Editing an antibody Fv against a bacterial acyltransferase

The target was a bacterial acyltransferase: MAIYGIGAYYQTDVSQDFINNNLVGTGWSINDAPEIHAYIRTLKVGDIVYIKSYSPSSPDIIVKGIGIIRDHIIISNSYVTCGRNVIWKNTEEIRVQKPSEKNNVRANTLYEEFHPDVQKFILNNI

The starting Fv, numbered sequentially along each chain, was: VH: QVQLQESGPGLVKPSETLSLTCTVSGFSVSSYSLHWVRQAPGKGLEWLGVIYFGGRTDYNTPFTSRLTISVDTSKNQFSLKLSSVTAADTAVYYCARSMTSPLDHWGQGTLVTVSS VL: EIVLTQSPDFQSVTPKEKVTITCRASQSINKNLHWYQQKPDQSPKLLIKHASELESGIPSRFSGSGSGTDFTLTINSLEAEDAATYYCQQSRSDLNTFGQGTKLEIK

All structures and effects on binding came from computed models of the complex, not from measurements.

1. The first candidate paired heavy-chain S101G in CDR-H3 with light-chain R92F in CDR-L3, and predicted affinity fell sharply. The serine had hydrogen-bonded to target D17, while the arginine had only grazed target N21 and Y79. Both polar side chains were gone, but with no reliable model of the complex, neither edit could be singled out. The starting design was kept.

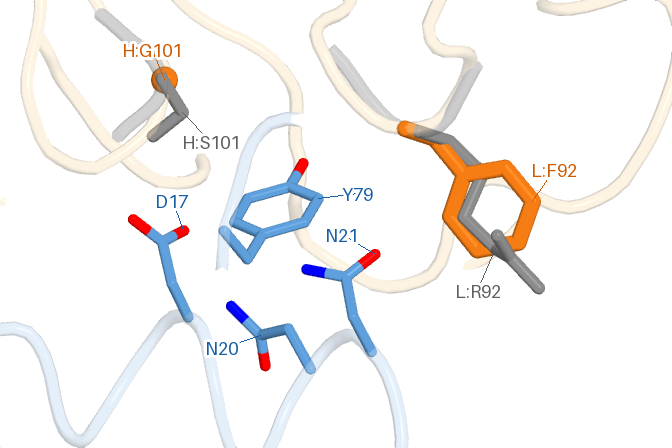
Light-chain R92F and heavy-chain S101G are laid onto the earlier pose, with old side chains gray, new ones orange, and target D17, N20, N21 and Y79 blue. Throughout, dashed lines are the polar contacts of just the one model drawn; only those that persist from model to model count as bonds in the text.

2. Heavy-chain G54D in CDR-H2 and light-chain S91T in CDR-L3 were together expected to help. Aspartate rested against target T81, which glycine had scarcely reached. Threonine kept serine's backbone and side-chain hydrogen bonds to target Y79, and heavy-chain S101 now also leaned on that tyrosine. A closer fit at either site may explain the gain, and this became the best design so far.

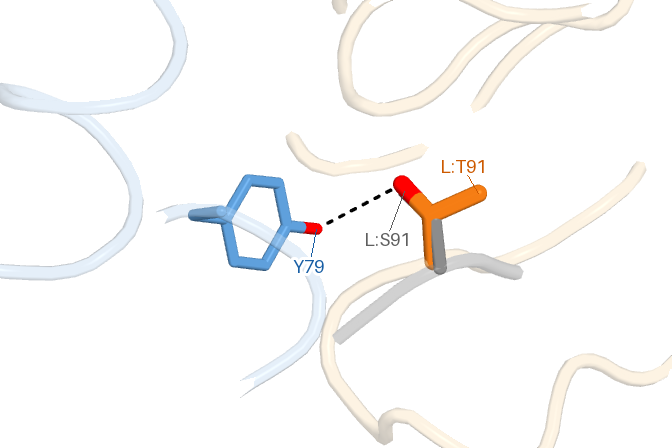
Light-chain S91T is shown beside target Y79.

3. Combining heavy-chain Y52P, D54L and R56I with light-chain N30H lowered predicted affinity greatly. In CDR-H2, the tyrosine had lain against target S78, the aspartate against T81, and the arginine had hydrogen-bonded to S76 and the N77 backbone. The CDR-L1 asparagine had bonded to the backbone of target N20. No dependable binding mode emerged, and the cause could have been any of these edits.

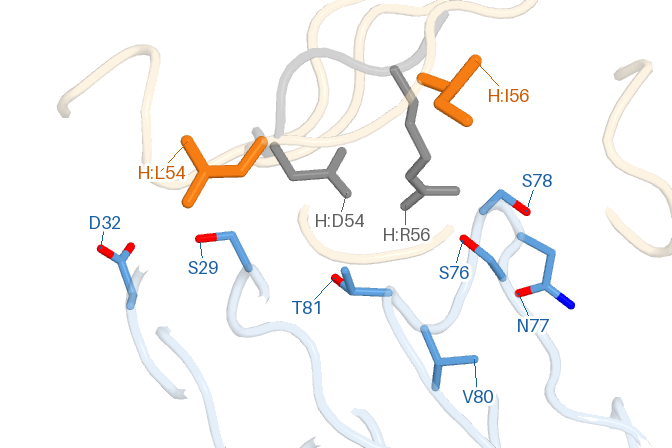
Heavy-chain D54L and R56I are overlaid on the earlier pose near target S76, N77, S78 and T81.

4. Heavy-chain S101G with light-chain N30G, R92M and D94L was expected to hurt badly. The replaced residues had made hydrogen bonds to target D17, N20, N21 and S78, respectively. Glycine, methionine and leucine are poorly equipped to replace such bonds, which may be why the antibody could not be placed with confidence.

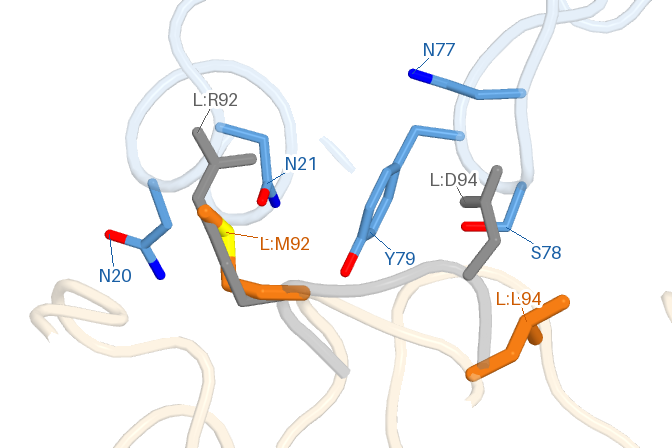
Light-chain R92M and D94L are set on the earlier pose beside target N21, N77, S78 and Y79.

5. With light-chain N30G alone, predicted affinity dropped steeply. The asparagine had nestled against target N20 and hydrogen-bonded to its backbone. Glycine removes that side chain and may also loosen CDR-L1, although the resulting model was too uncertain to show which mattered.

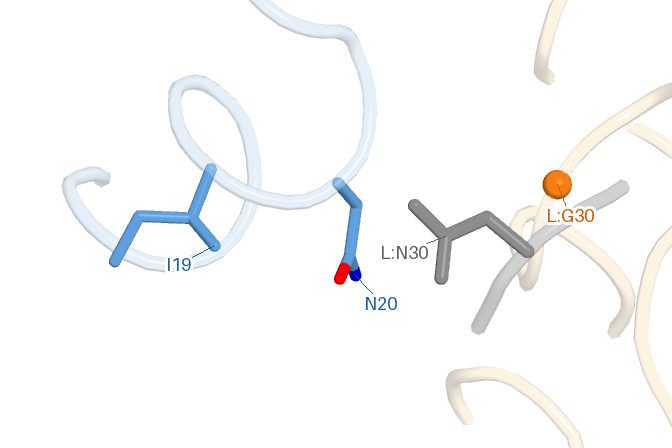
Light-chain N30G is shown with target I19 and N20.

6. The next candidate carried heavy-chain Y52M, F53L and R56E plus light-chain H50A, and its predicted affinity was far lower. The aromatic rings in CDR-H2 had contacted target S78 and G27, and glutamate reversed the charge facing target S76 and N77. In CDR-L2, the histidine had sat against target Q16 and D17, hydrogen-bonding to the latter. No trustworthy complex was available to separate these effects.

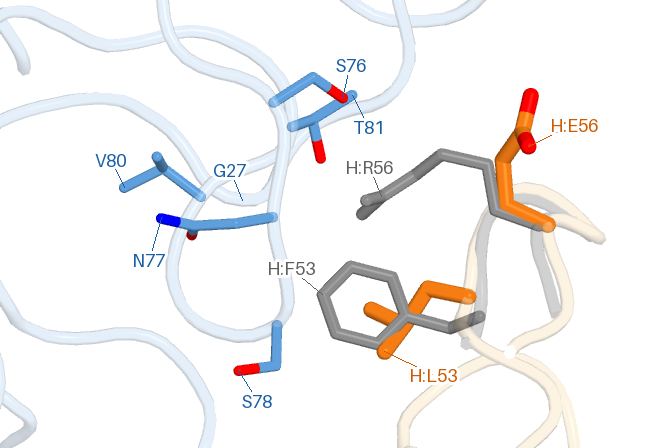
Heavy-chain R56E and F53L are placed on the earlier pose near target G27, S76, N77 and T81.

7. On its own, light-chain R92L was expected to hurt severely. In the best design so far, the arginine hydrogen-bonded to target N21, whereas the leucine version found no convincing placement. Arginine's reach, charge or polarity may suit this site in a way that a hydrophobic side chain does not.

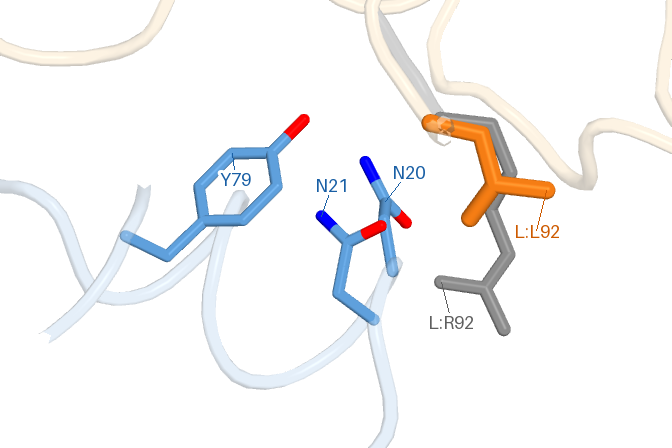
Light-chain R92L is superimposed on the earlier pose beside target N20, N21 and Y79.

8. Predicted affinity fell a long way with heavy-chain D54Y and light-chain H50W. Large aromatic groups replaced the aspartate against target T81 and the histidine bonded to target D17. Crowding at either site is plausible, but the model was too unreliable to confirm it.

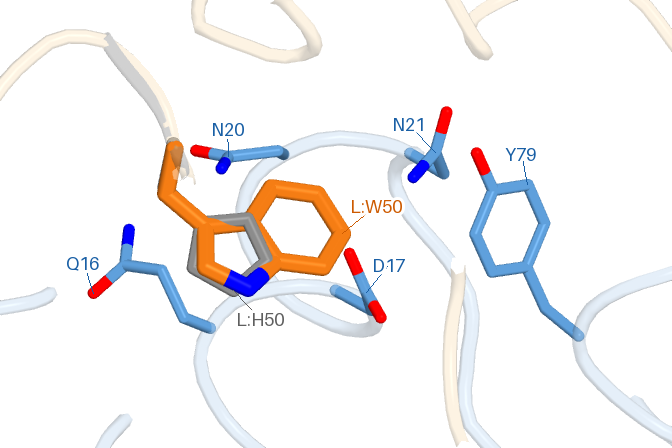
Light-chain H50W is drawn on the earlier pose with target Q16, D17, N20 and Y79.

9. Heavy-chain R56I and light-chain T91I brought a large fall in predicted affinity. An isoleucine side chain can reproduce neither arginine's hydrogen bonds to target S76 and N77 nor the bond from threonine's hydroxyl to target Y79. Either loss could have contributed, and no clear binding arrangement was found.

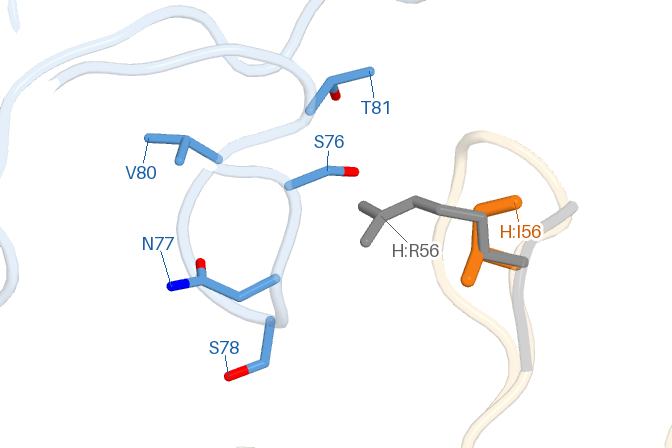
Heavy-chain R56I is laid over the earlier pose near target S76, N77 and S78.

10. Tried singly, heavy-chain D54L was expected to hurt greatly. Aspartate had lain against target T81, but leucine, though similarly branched, gave no credible complex. This suggests that the position benefits from a compact polar or acidic group, and that filling the space is not enough.

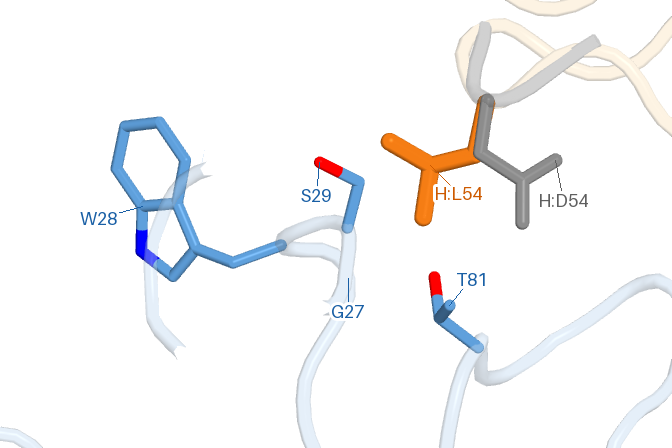
Heavy-chain D54L appears on the earlier pose among target G27, W28, S29 and T81.

11. Light-chain N32F in CDR-L1 sent predicted affinity far down. The asparagine had hydrogen-bonded to target N21 and the N20 backbone. Phenylalanine's contacts could not be established, but its bulky ring has no equivalent of that amide and probably suited this polar site poorly.

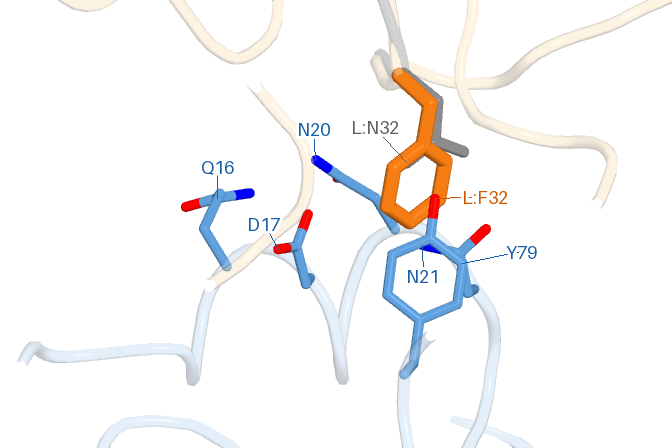
Light-chain N32F is overlaid on the earlier pose near target D17, N20, N21 and Y79.

12. With heavy-chain P102I in CDR-H3, predicted affinity rose. Proline had made no consistent contact, and isoleucine only brushed target D17. Neighbouring heavy-chain S101 even lost its hydrogen bond to target D17 and its packing against Y79, so the contacts did not explain the gain. Removing proline may have let the loop relax. The edit joined those of candidate 2 in the best design so far.

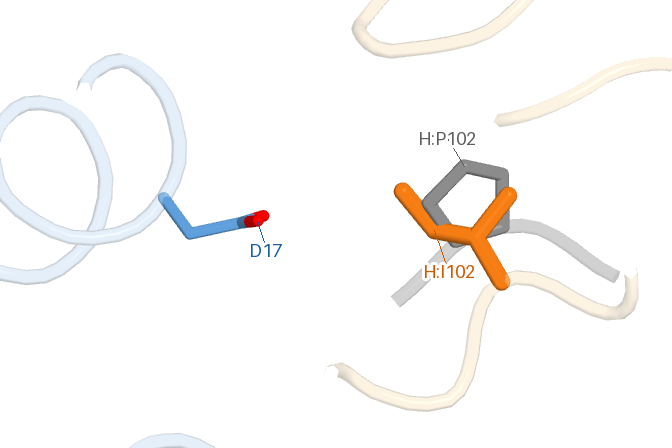
Heavy-chain P102I is shown next to target D17.

13. Heavy-chain R56H together with light-chain R92L was expected to hurt heavily. Histidine may be too short to preserve the heavy-chain arginine's bonds to target S76 and N77, while the light-chain arginine had by now only skimmed target N21 and Y79. The new pose was uncertain, and since R92L had sharply reduced predicted affinity alone, the histidine's share was unknown.

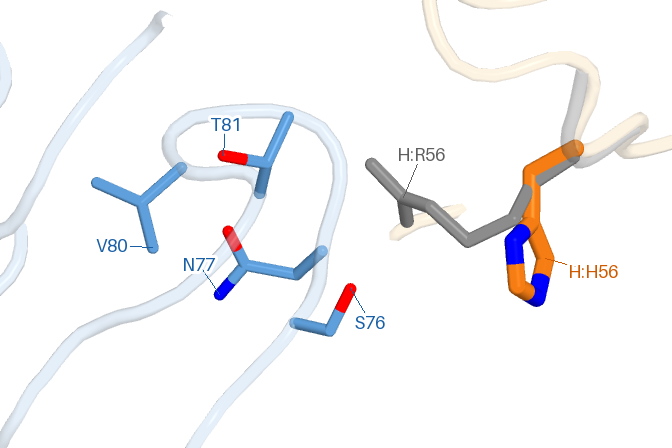
Heavy-chain R56H is set onto the earlier pose with target S76, N77, V80 and T81.

14. Heavy-chain S31M, F53N, S101N and I102Q together raised predicted affinity. In CDR-H1, methionine spread across target Y10, Q11 and W28, where serine had hardly reached Q11. Heavy-chain N53 replaced ring packing on target G27 with a hydrogen bond to its backbone. Heavy-chain N101 and Q102 turned glancing contacts into hydrogen bonds with target S78 and D17, respectively, and light-chain R92 regained its bond to target N21. Broader packing and well-placed amides are likely reasons, though no edit was isolated. All four were carried forward.

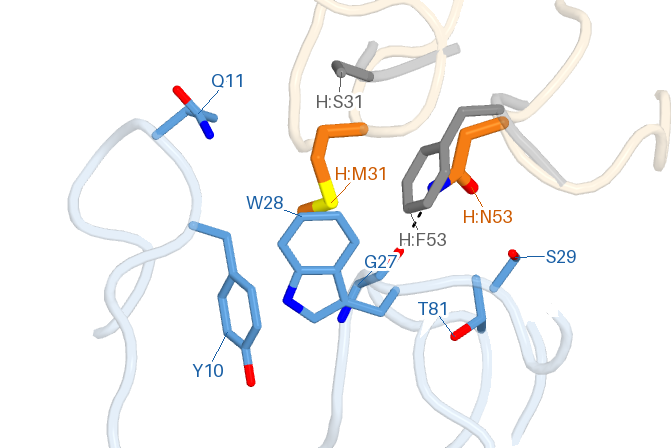
Heavy-chain F53N and S31M are shown with target Y10, Q11, G27 and W28.

15. Predicted affinity plunged with light-chain N32Q. Glutamine retains the amide that asparagine had used to bond to target N21 and the N20 backbone, but carries it one carbon further out. The complex could no longer be modelled reliably, suggesting that length matters here as well as chemistry.

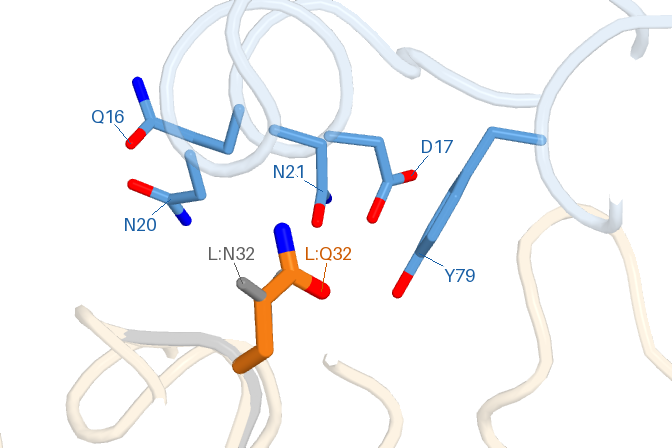
Light-chain N32Q is placed onto the earlier pose beside target D17, N20, N21 and Y79.

16. Light-chain E55L in CDR-L2 left predicted affinity essentially unchanged. Neither glutamate nor leucine made lasting contact with the target, which probably explains why losing the charge mattered so little. The edit was not kept.

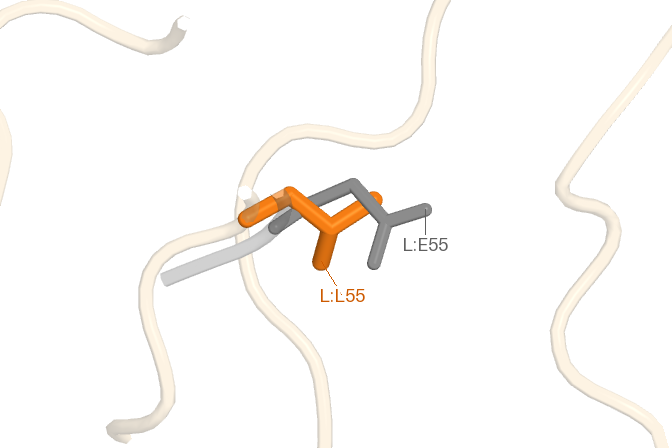
Light-chain E55L is shown with no target residue near enough to draw.

17. Heavy-chain S30T and D54R were expected to hurt a great deal. In CDR-H1, threonine lost serine's faint contact with target D32. The new arginine still lay against target T81 and made hydrogen bonds to S76 and the N77 backbone, but heavy-chain R56 lost those very bonds, and light-chain D94 stopped packing against target S78. The nearby arginines may have competed for one site, although a role for S30T could not be excluded.

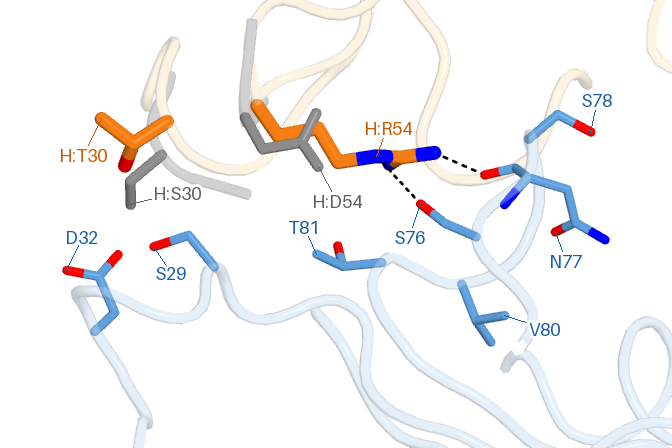
Heavy-chain D54R and S30T are shown with target D32, S76, N77, S78 and T81.

Candidate 14 was the best overall, with predicted affinity far above that of the start. It carried heavy-chain S31M, F53N, G54D, S101N and P102Q, along with light-chain S91T.

Its sequence was: VH: QVQLQESGPGLVKPSETLSLTCTVSGFSVSMYSLHWVRQAPGKGLEWLGVIYNDGRTDYNTPFTSRLTISVDTSKNQFSLKLSSVTAADTAVYYCARSMTNQLDHWGQGTLVTVSS VL: EIVLTQSPDFQSVTPKEKVTITCRASQSINKNLHWYQQKPDQSPKLLIKHASELESGIPSRFSGSGSGTDFTLTINSLEAEDAATYYCQQTRSDLNTFGQGTKLEIK

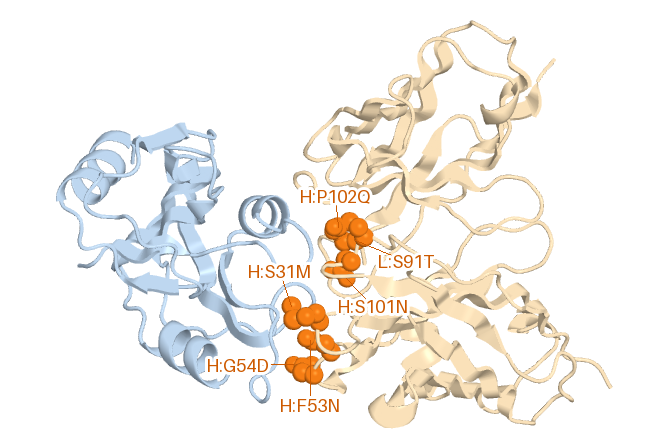
The whole final complex is shown with the target pale blue, the binder pale orange, and side chains that differ from the start as orange spheres.

Against this target, the predictions favored polar side chains of the right length, supported by packing. At target D17, N20 and N21, they favored asparagines at light-chain 30 and 32, histidine at light-chain 50 and arginine at light-chain 92, with heavy-chain T100 and Q102 also bonding to D17. Along the target loop from S76 to Y79, they favored hydrogen bonds from heavy-chain R56 and N101 and light-chain T91 and D94, beside the ring of heavy-chain Y52. Compact, polar heavy-chain N53 and D54 suited target G27, S29 and T81, while the larger heavy-chain M31, Y32 and M99 covered the patch formed by target Y10, Q11, T12 and W28.

Single edits gave the clearest predicted preferences: keep light-chain N30, avoid enlarging light-chain N32, avoid leucine at light-chain 92 or heavy-chain 54, and replace proline at heavy-chain 102. Combined edits argued more tentatively against replacing heavy-chain R56 or light-chain H50, and against adding a second arginine at heavy-chain 54.